How does a flat β-sheet grip a helical surface that mixes oily side chains with charged ones? The binder must cover the hydrophobic groups while giving nearby acids and bases either a partner or access to water. Here the target is the protein with UniProt accession Q553D3, or one domain of it.

Target sequence: NRFKSVNELYSTELSYLNSLLILRDFYFIPMEVEARVTKLFKSEEINKVFSNLKSILQISTEITHLLEERLSVSPVKIGDIFVKFAPIFKIYVEYVNNFDKVAPQLKAMTENPQSKKFFSEQRNKSRVATDINSLLIMPVQRCPRYELLLREILKHTQEDHVEFKNIKSAYESIKDINKYINDR

Starting 95-residue minibinder: GSRVKILVIVMGDSPEKLREFAERVIEEARKLAEKLGGKITVVVTEDGDRLLIVITVEGLTPEEAKEIAERLKELAEELAKKLGLEVYIIVEIEK

Predicted structure:
Amino acid sequence: NRFKSVNELYSTELSYLNSLLILRDFYFIPMEVEARVTKLFKSEEINKVFSNLKSILQISTEITHLLEERLSVSPVKIGDIFVKFAPIFKIYVEYVNNFDKVAPQLKAMTENPQSKKFFSEQRNKSRVATDINSLLIMPVQRCPRYELLLREILKHTQEDHVEFKNIKSAYESIKDINKYINDR
Amino acid sequence: GSRVKILVIVMGDSPEKLREFAERVIEEARKLAEKLGGKITVVVTEDGDRLLIVITVEGLTPEEAKEIAERLKELAEELAKKLGLEVYIIVEIEK
């Protein structure tokens, strides 16, 4: 039903945000520290792995916050959030276009035993079984997932529902953004 | 009271112009919040040729929230145009 599909959008956004926070707190920031202090990593290597992760993280933070607020009010209205954010999702192009270079970069870095040890230690500290490659692909998958989630919400939204127009607009906007990202 | 949240994403080639943009928008936001008795929070994220600025002002009347949103949006758009920067602005006003 509609309630379940809207809650799925929120719960998966929260899970996505948590994964981005793990990337920042256990990999990106510690790697920047090592680059400055021990020279274990070069800034260019870090930038190649993470691309514009900081922007994506901030956007997910704001979407999560808005969804939490909207889920506390009846009737639940979330379509306008995605209509407003759709133009901003164009920044995902940079991340997606860089992604083919990420796995080879990580492989090259881990040929250094000190770097390999670093990644193993950070994974242990994060207490997440998922390796960094599985976390890094999540932004590549997120916008396509938004489209599917919005389509499911629209499917359960009757035409006379107050949210119908906005959910439909959100779905169409995200669909257009996914085409934009794919064509680049 | 009412709350306004403004997300500003600004991008361009000049770090100095990005810094000028952020400083002037944040300064105006702080002035308006102080004038209206609102509590302001500002978060800035730097990411390459982008700044993401989140401004939240709480403790406003609905009319005050609308006024601060309009004035900050107008300032951000006008300043981005003057400095040759690209800007995206999202405004959310909540009770």

All structures and binding effects described here come from computation, not from experiment. Each design mutates the current lead, the best binder so far, which at first is the starting sequence.

Q: Binder Thr45, on strand 2, rests against target Lys54, while the binder's loop residue Asp49 has no lasting contact. What do T45W and D49N do?

A: They are predicted to destabilize the complex greatly and are dropped. No reliable binding arrangement emerges. The bulky indole may not fit beside the target helix, though this design alone cannot separate the mutations.

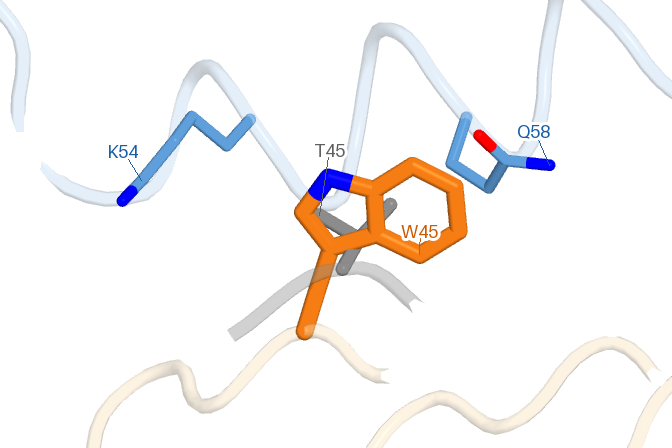
T45W near target Lys54 and Gln58, with the old side chain gray, the new one orange and target residues blue. The close-ups each come from a single predicted structure, whose polar contacts are dashed; only those that persist from model to model count as bonds in the text.

Q: What if D49N is paired with V43Y, at a strand 2 position that also lacks a steady contact?

A: This slightly better predicted binder becomes the current lead. Neither new residue engages the target, so contacts do not explain the gain. Since D49N is tolerated here, tryptophan probably caused the previous loss.

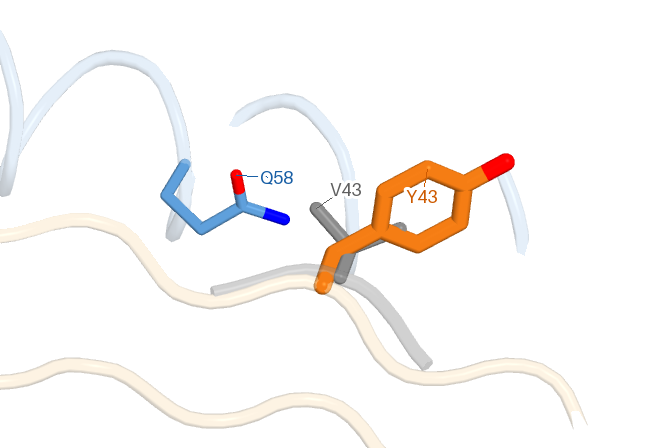
V43Y beside target Gln58.

Q: Neither Tyr43 nor Thr56, on binder strand 3, consistently reaches the target. How do Y43V and T56Y fare?

A: The design is a poorer predicted binder and is set aside. Neither new residue makes steady contact, but binder Arg3 loses its salt bridge to target Glu69, and binder Leu7 and Ile9 leave target Phe85 and Ile88. The sheet may have shifted.

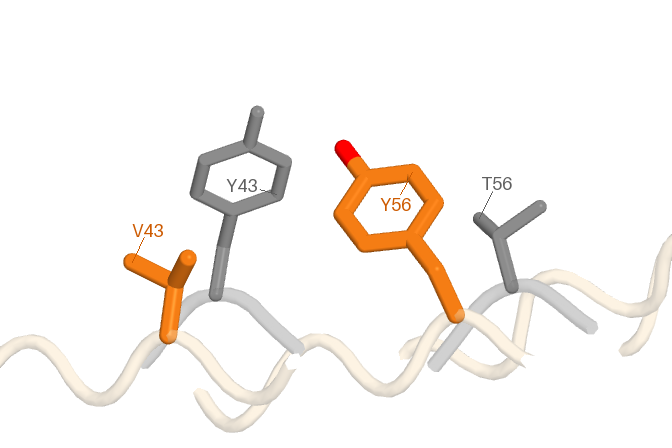
Y43V and T56Y, with no target residue near enough to draw.

Q: At the same positions, what about Y43V with T56V?

A: This pair is also predicted to destabilize the complex. The valines make no steady contact, and the same strand 1 interactions vanish. Either the shared Y43V or the removal of binder Thr56 could be responsible.

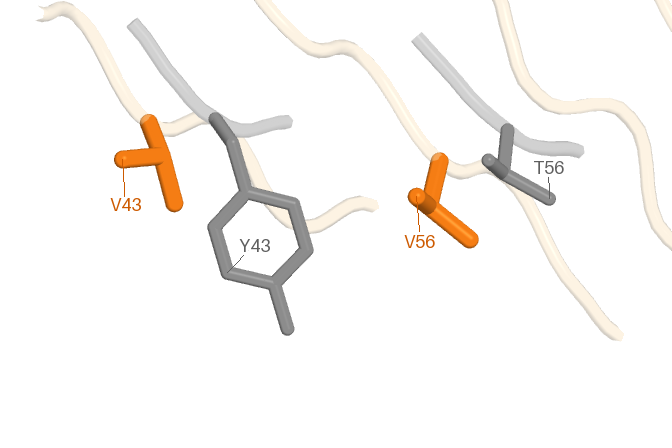
Y43V and T56V, with no target residue within drawing range.

Q: Binder Tyr88, on strand 4, lies against target Pro87 and Ile88. What follows from Y88F with Y43V?

A: The result is a slightly poorer predicted binder, so the current lead stands. Phenylalanine keeps the same packing, suggesting that the ring does most of the work. The small cost could come from either mutation.

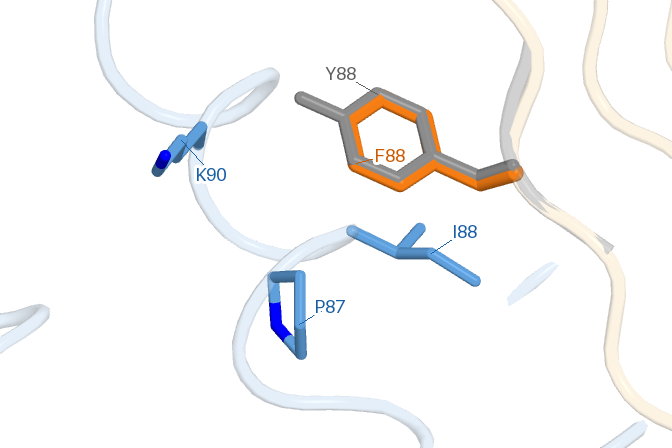
Y88F with target Pro87, Ile88 and Lys90.

Q: Binder Glu92, on strand 4, touches target Leu66, forms salt bridges with Arg70 and Lys84, and sits near the acidic Asp80. What does E92D do?

A: It is predicted to stabilize the complex and is carried forward. Aspartate keeps those neighbors and also lies near target Glu69, another like charge. The shorter side chain may give up less flexibility on pairing, but the contacts offer no clear reason.

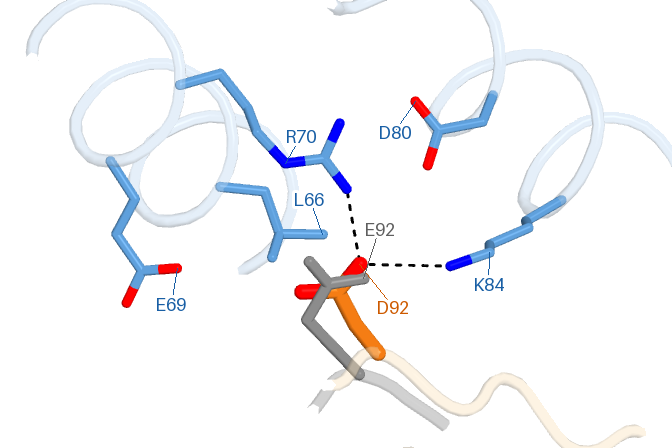
E92D among target Leu66, Glu69, Arg70, Asp80 and Lys84.

Q: Binder Val54, on strand 3, nestles against target Gln58 and Glu62. What happens with V54T, Y43V and D92E, which lengthens the salt-bridging acid again?

A: A much poorer predicted binder results. Binder Thr54 only grazes target Gln58, binder Glu92 pairs with target Lys84 but not Arg70, and strand 1 loses contacts. A hydroxyl in place of a methyl may spoil the packing, although both reversions could contribute.

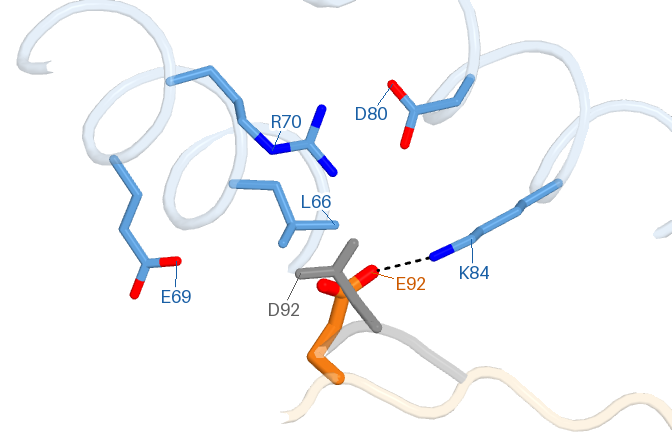
D92E near target Leu66, Glu69, Arg70, Asp80 and Lys84.

Q: Binder Met11, on strand 1, has no regular target partner. How does M11R fare with the same reversions, Y43V and D92E?

A: Together they are predicted to destabilize the complex severely. The binder cannot be placed with confidence, so the reason is uncertain. A new charge might disturb the sheet, compounding any cost of the reversions.

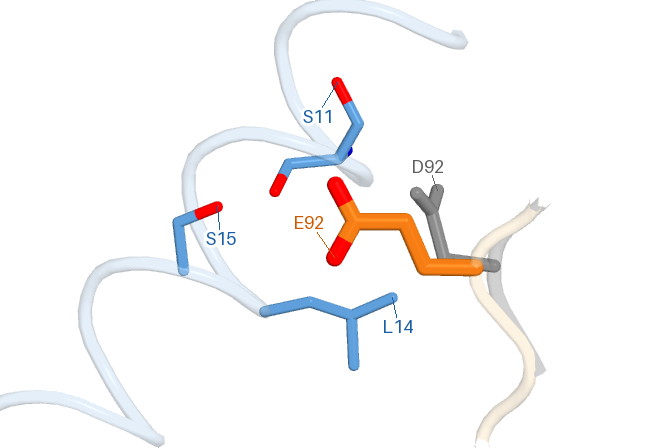
D92E with target Ser11, Leu14 and Ser15, the earlier binder superimposed on the new pose.

Q: Binder Leu7, on strand 1, meets target Phe85. What does L7F do?

A: Predicted binding is essentially unchanged, and the mutation is not kept. The ring reaches target Gln58, Ile59, Glu62, Phe85 and Ile88, while binder Thr45 parts from target Lys54. The gains and the loss may cancel.

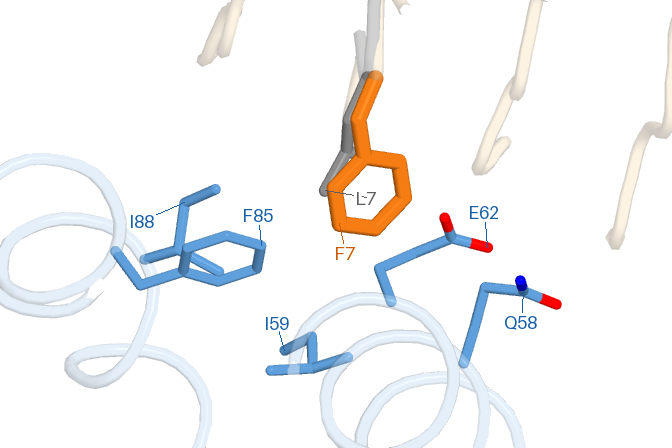
L7F among target Gln58, Ile59, Glu62, Phe85 and Ile88.

Q: Binder Ile9 touches target Ile88, binder Asp92 pairs with target Arg70 and Lys84, and binder Glu94 sits near the like-charged target Glu69. What comes of I9M, D92E and E94Y?

A: This is a far poorer predicted binder. Methionine still meets target Ile88 and tyrosine lies against Glu69, but the acid no longer pairs with Lys84. The salt bridge from binder Arg3 and hydrogen bonds from strand 2 also disappear, perhaps outweighing any relief of repulsion.

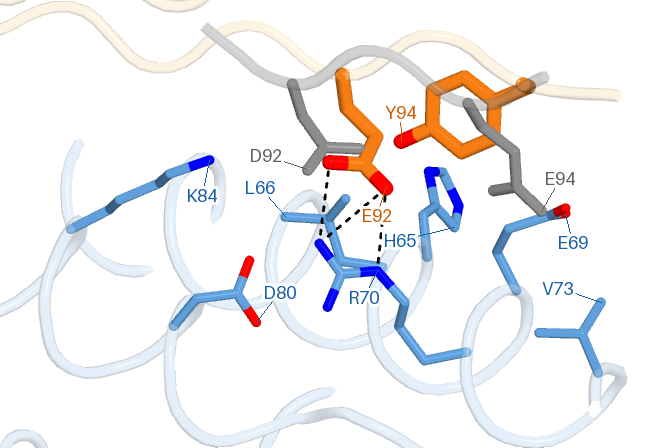
D92E and E94Y near target His65, Leu66, Glu69, Arg70 and Lys84.

Q: Binder Lys5, on strand 1, pairs with target Glu62, and binder Leu52, on strand 3, covers target Ser55 and Gln58. What do K5R and L52F do alongside D92E?

A: They are predicted to stabilize the complex slightly, and all three enter the current lead. Arginine keeps the salt bridge and leans on target His65, phenylalanine covers the same patch as leucine, and glutamate retains target Leu66 and Arg70. Binder Val54 loses its contacts. The larger side chains at 5 and 52 may offset the reversion, but neither is tested alone.

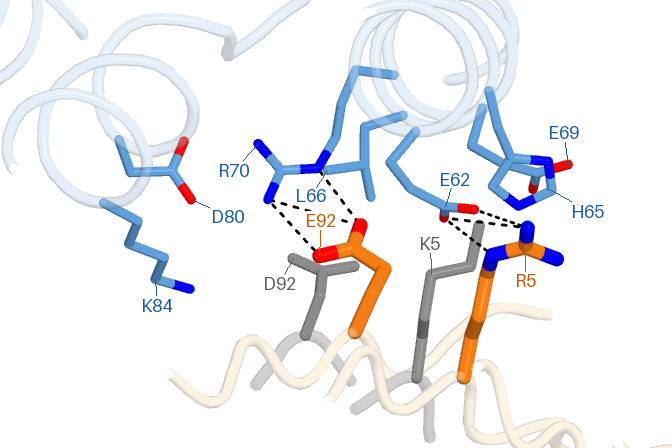
D92E and K5R with target Glu62, His65, Leu66, Arg70 and Lys84.

Q: Binder Arg5 now engages target Glu62 and His65, and binder Phe52 covers target Ser55 and Gln58. What about R5M, Y43V and F52L?

A: The combination is predicted to destabilize the complex strongly. Methionine merely brushes target Glu62 and Leu66, valine skims Gln58, and leucine still covers Ser55 and Gln58. Losing the salt bridges from binder positions 5 and 3 is a plausible contributor.

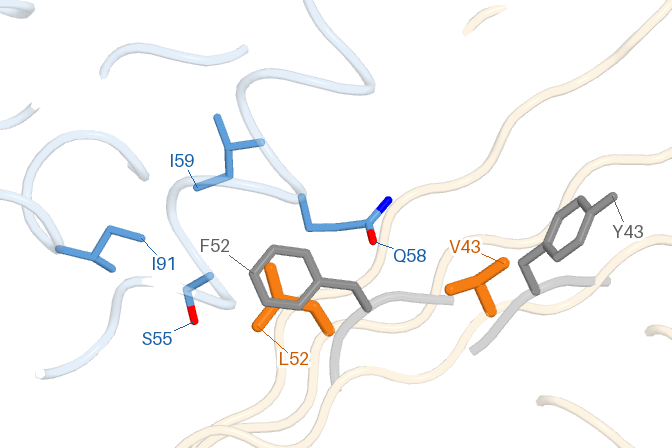
F52L and Y43V near target Ser55, Gln58, Ile59 and Ile91.

Q: Binder Ile6 has no steady contact, while binder Leu7 now touches target Glu62 and Phe85. How do I6L and L7F fare?

A: They leave predicted stability about the same and are not adopted. Binder Leu6 stays out of the interface, and the ring inherits the partners of the leucine it replaces. Binder Ile9 gains target Ile91, but binder Thr45 trades its hydrogen bond to target Gln58 for packing, possibly an even exchange.

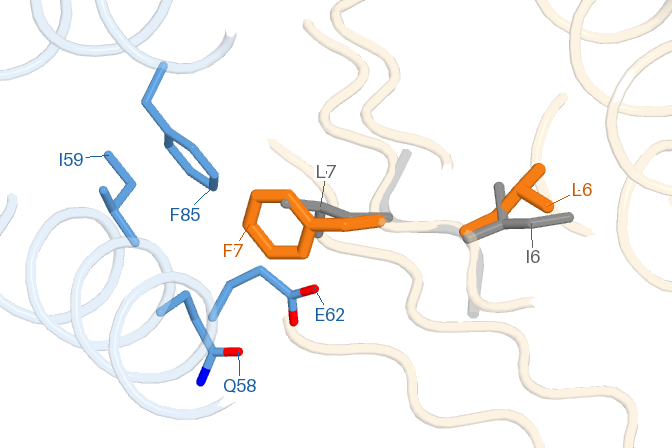
L7F and I6L with target Gln58, Ile59, Glu62 and Phe85.

Q: R5K alters the partner of target Glu62, and F52Y the ring over target Ser55 and Gln58. What happens when Y43V joins them?

A: The design is a much poorer predicted binder, with no dependable placement on the target. The added hydroxyl may be hard to accommodate, since lysine and valine both allow a defined interface in the starting binder, but F52Y is not isolated.

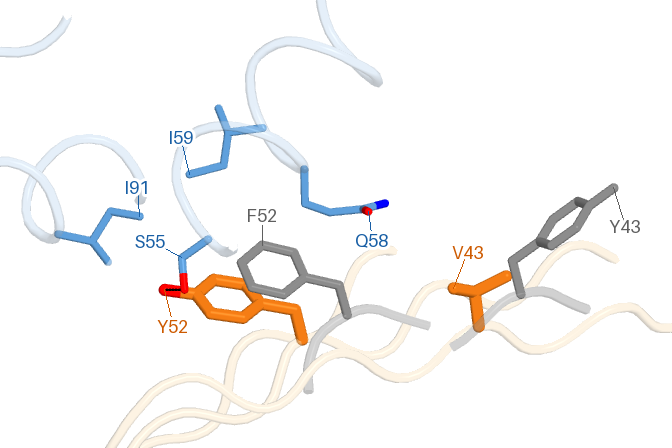
F52Y and Y43V beside target Ser55, Gln58, Ile59 and Ile91.

Q: At those same three positions, what do R5K, Y43R and F52L do?

A: They are predicted to destabilize the complex greatly. Lysine still pairs with target Glu62 and leucine covers Ser55 and Gln58, but the new arginine scarcely reaches Gln58 and Glu62. A poorly paired charge may add to the cost of undoing earlier mutations.

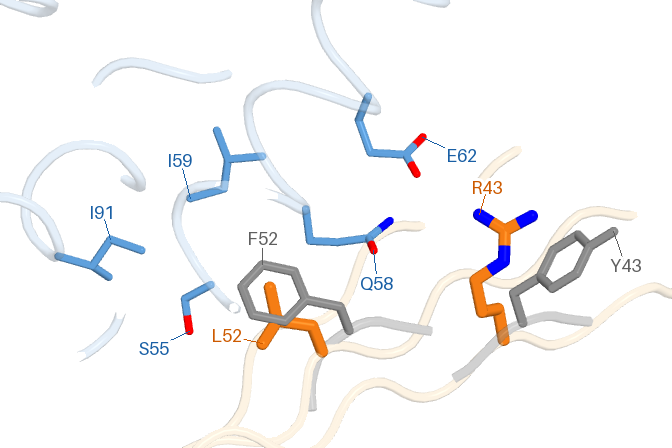
F52L and Y43R near target Ser55, Gln58, Ile59, Glu62 and Ile91.

Q: Binder Arg5 and Leu7 both touch target Glu62, and binder Phe52 lies over target Ser55 and Gln58. What follows from R5D, L7F and F52Q?

A: A far poorer predicted binder emerges, without a trustworthy bound structure. Aspartate probably repels target Glu62, and glutamine removes a hydrophobic surface. L7F, neutral so far, is the least likely cause.

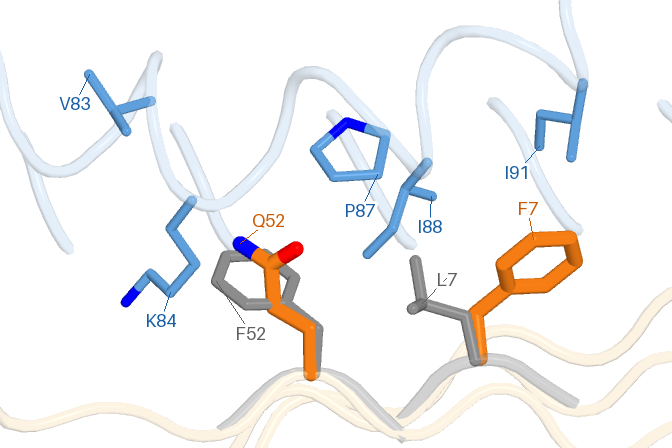
F52Q and L7F with target Val83, Lys84, Pro87, Ile88 and Ile91, the earlier binder overlaid on the new pose.

Q: With binder Leu7 against target Glu62 and Phe85, what does L7F alone do in the current lead?

A: It is predicted to stabilize the complex slightly and is kept. The ring holds the same partners, while binder Arg5, Ile9 and Thr45 gain packing against target Glu62, Ile91 and Gln58, respectively. The sheet may sit more snugly, but the neutral results in an earlier background and alongside I6L suggest a marginal, context-dependent benefit.

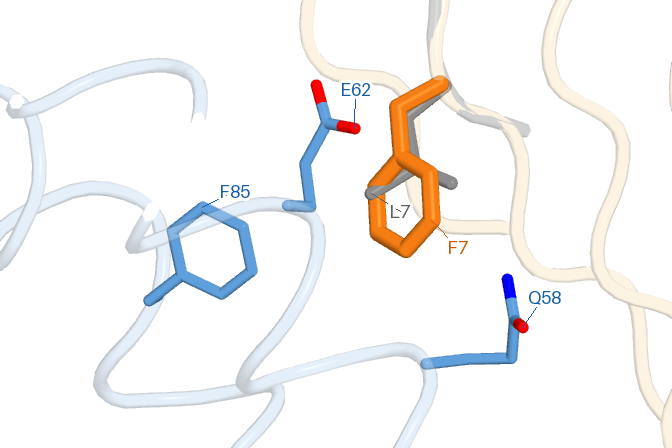
L7F beside target Gln58, Glu62 and Phe85.

Q: Binder Ile9, on strand 1, sits against target Ile88 and Ile91. What does I9W do?

A: It is predicted to destabilize the complex severely and is discarded. Tryptophan touches target Ser55 and Ile91 but leaves Ile88, and binder Arg5 abandons target Glu62 and His65 for Glu69. The indole is probably too large and displaces the strand.

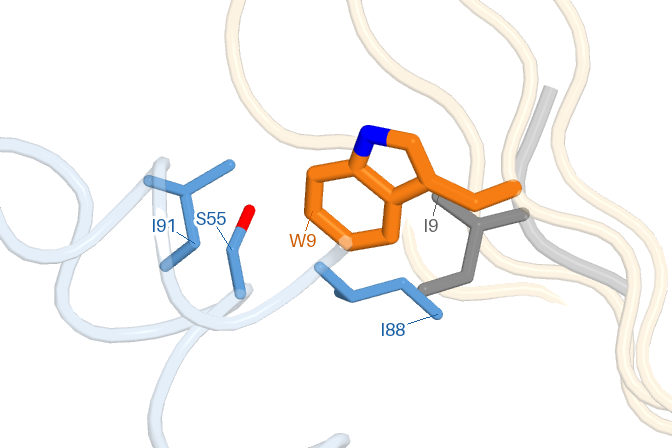
I9W with target Ser55, Ile88 and Ile91.

The best design overall carries K5R, L7F, V43Y, D49N and L52F. It is a far better predicted binder than the start, and its interface is modelled with confidence.

Final sequence: GSRVRIFVIVMGDSPEKLREFAERVIEEARKLAEKLGGKITVYVTEDGNRLFIVITVEGLTPEEAKEIAERLKELAEELAKKLGLEVYIIVEIEK

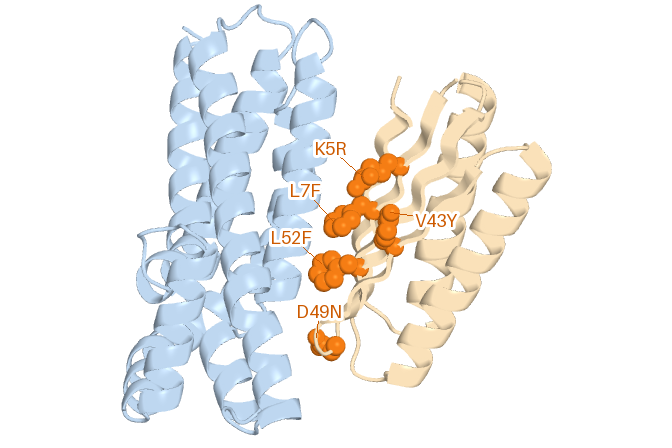
The whole final complex, with the target pale blue, the binder pale orange and side chains that differ from the start as orange spheres.

The predictions favor a sheet whose hydrophobic residues, Phe7, Ile9, Tyr88 and Ile90, cover the target patch of Phe85, Pro87, Ile88 and Ile91. Binder position 52 suits phenylalanine or leucine over target Ser55 and Gln58. Nearby, a compact binder Thr45 fits against the helix, while the backbone of binder Glu46 hydrogen-bonds to target Lys54, and binder Asp47 to target Ser55.

Around this center, they favor complementary charges. Binder Arg3, Arg5 and Arg50 pair with target Glu69, Glu62 and Glu94, respectively. An acid at binder position 92 meets target Arg70, with aspartate ahead in the only direct comparison, although the final design has glutamate. Tyrosine at binder position 43 appears worth keeping despite having no steady contact.

The predictions disfavor tryptophan at binder position 9 and probably at 45. Less certainly, because these mutations come only in combinations, they argue against removing the positive charge at 5, adding polar groups at 52 or 54, and placing arginine at 11 or 43.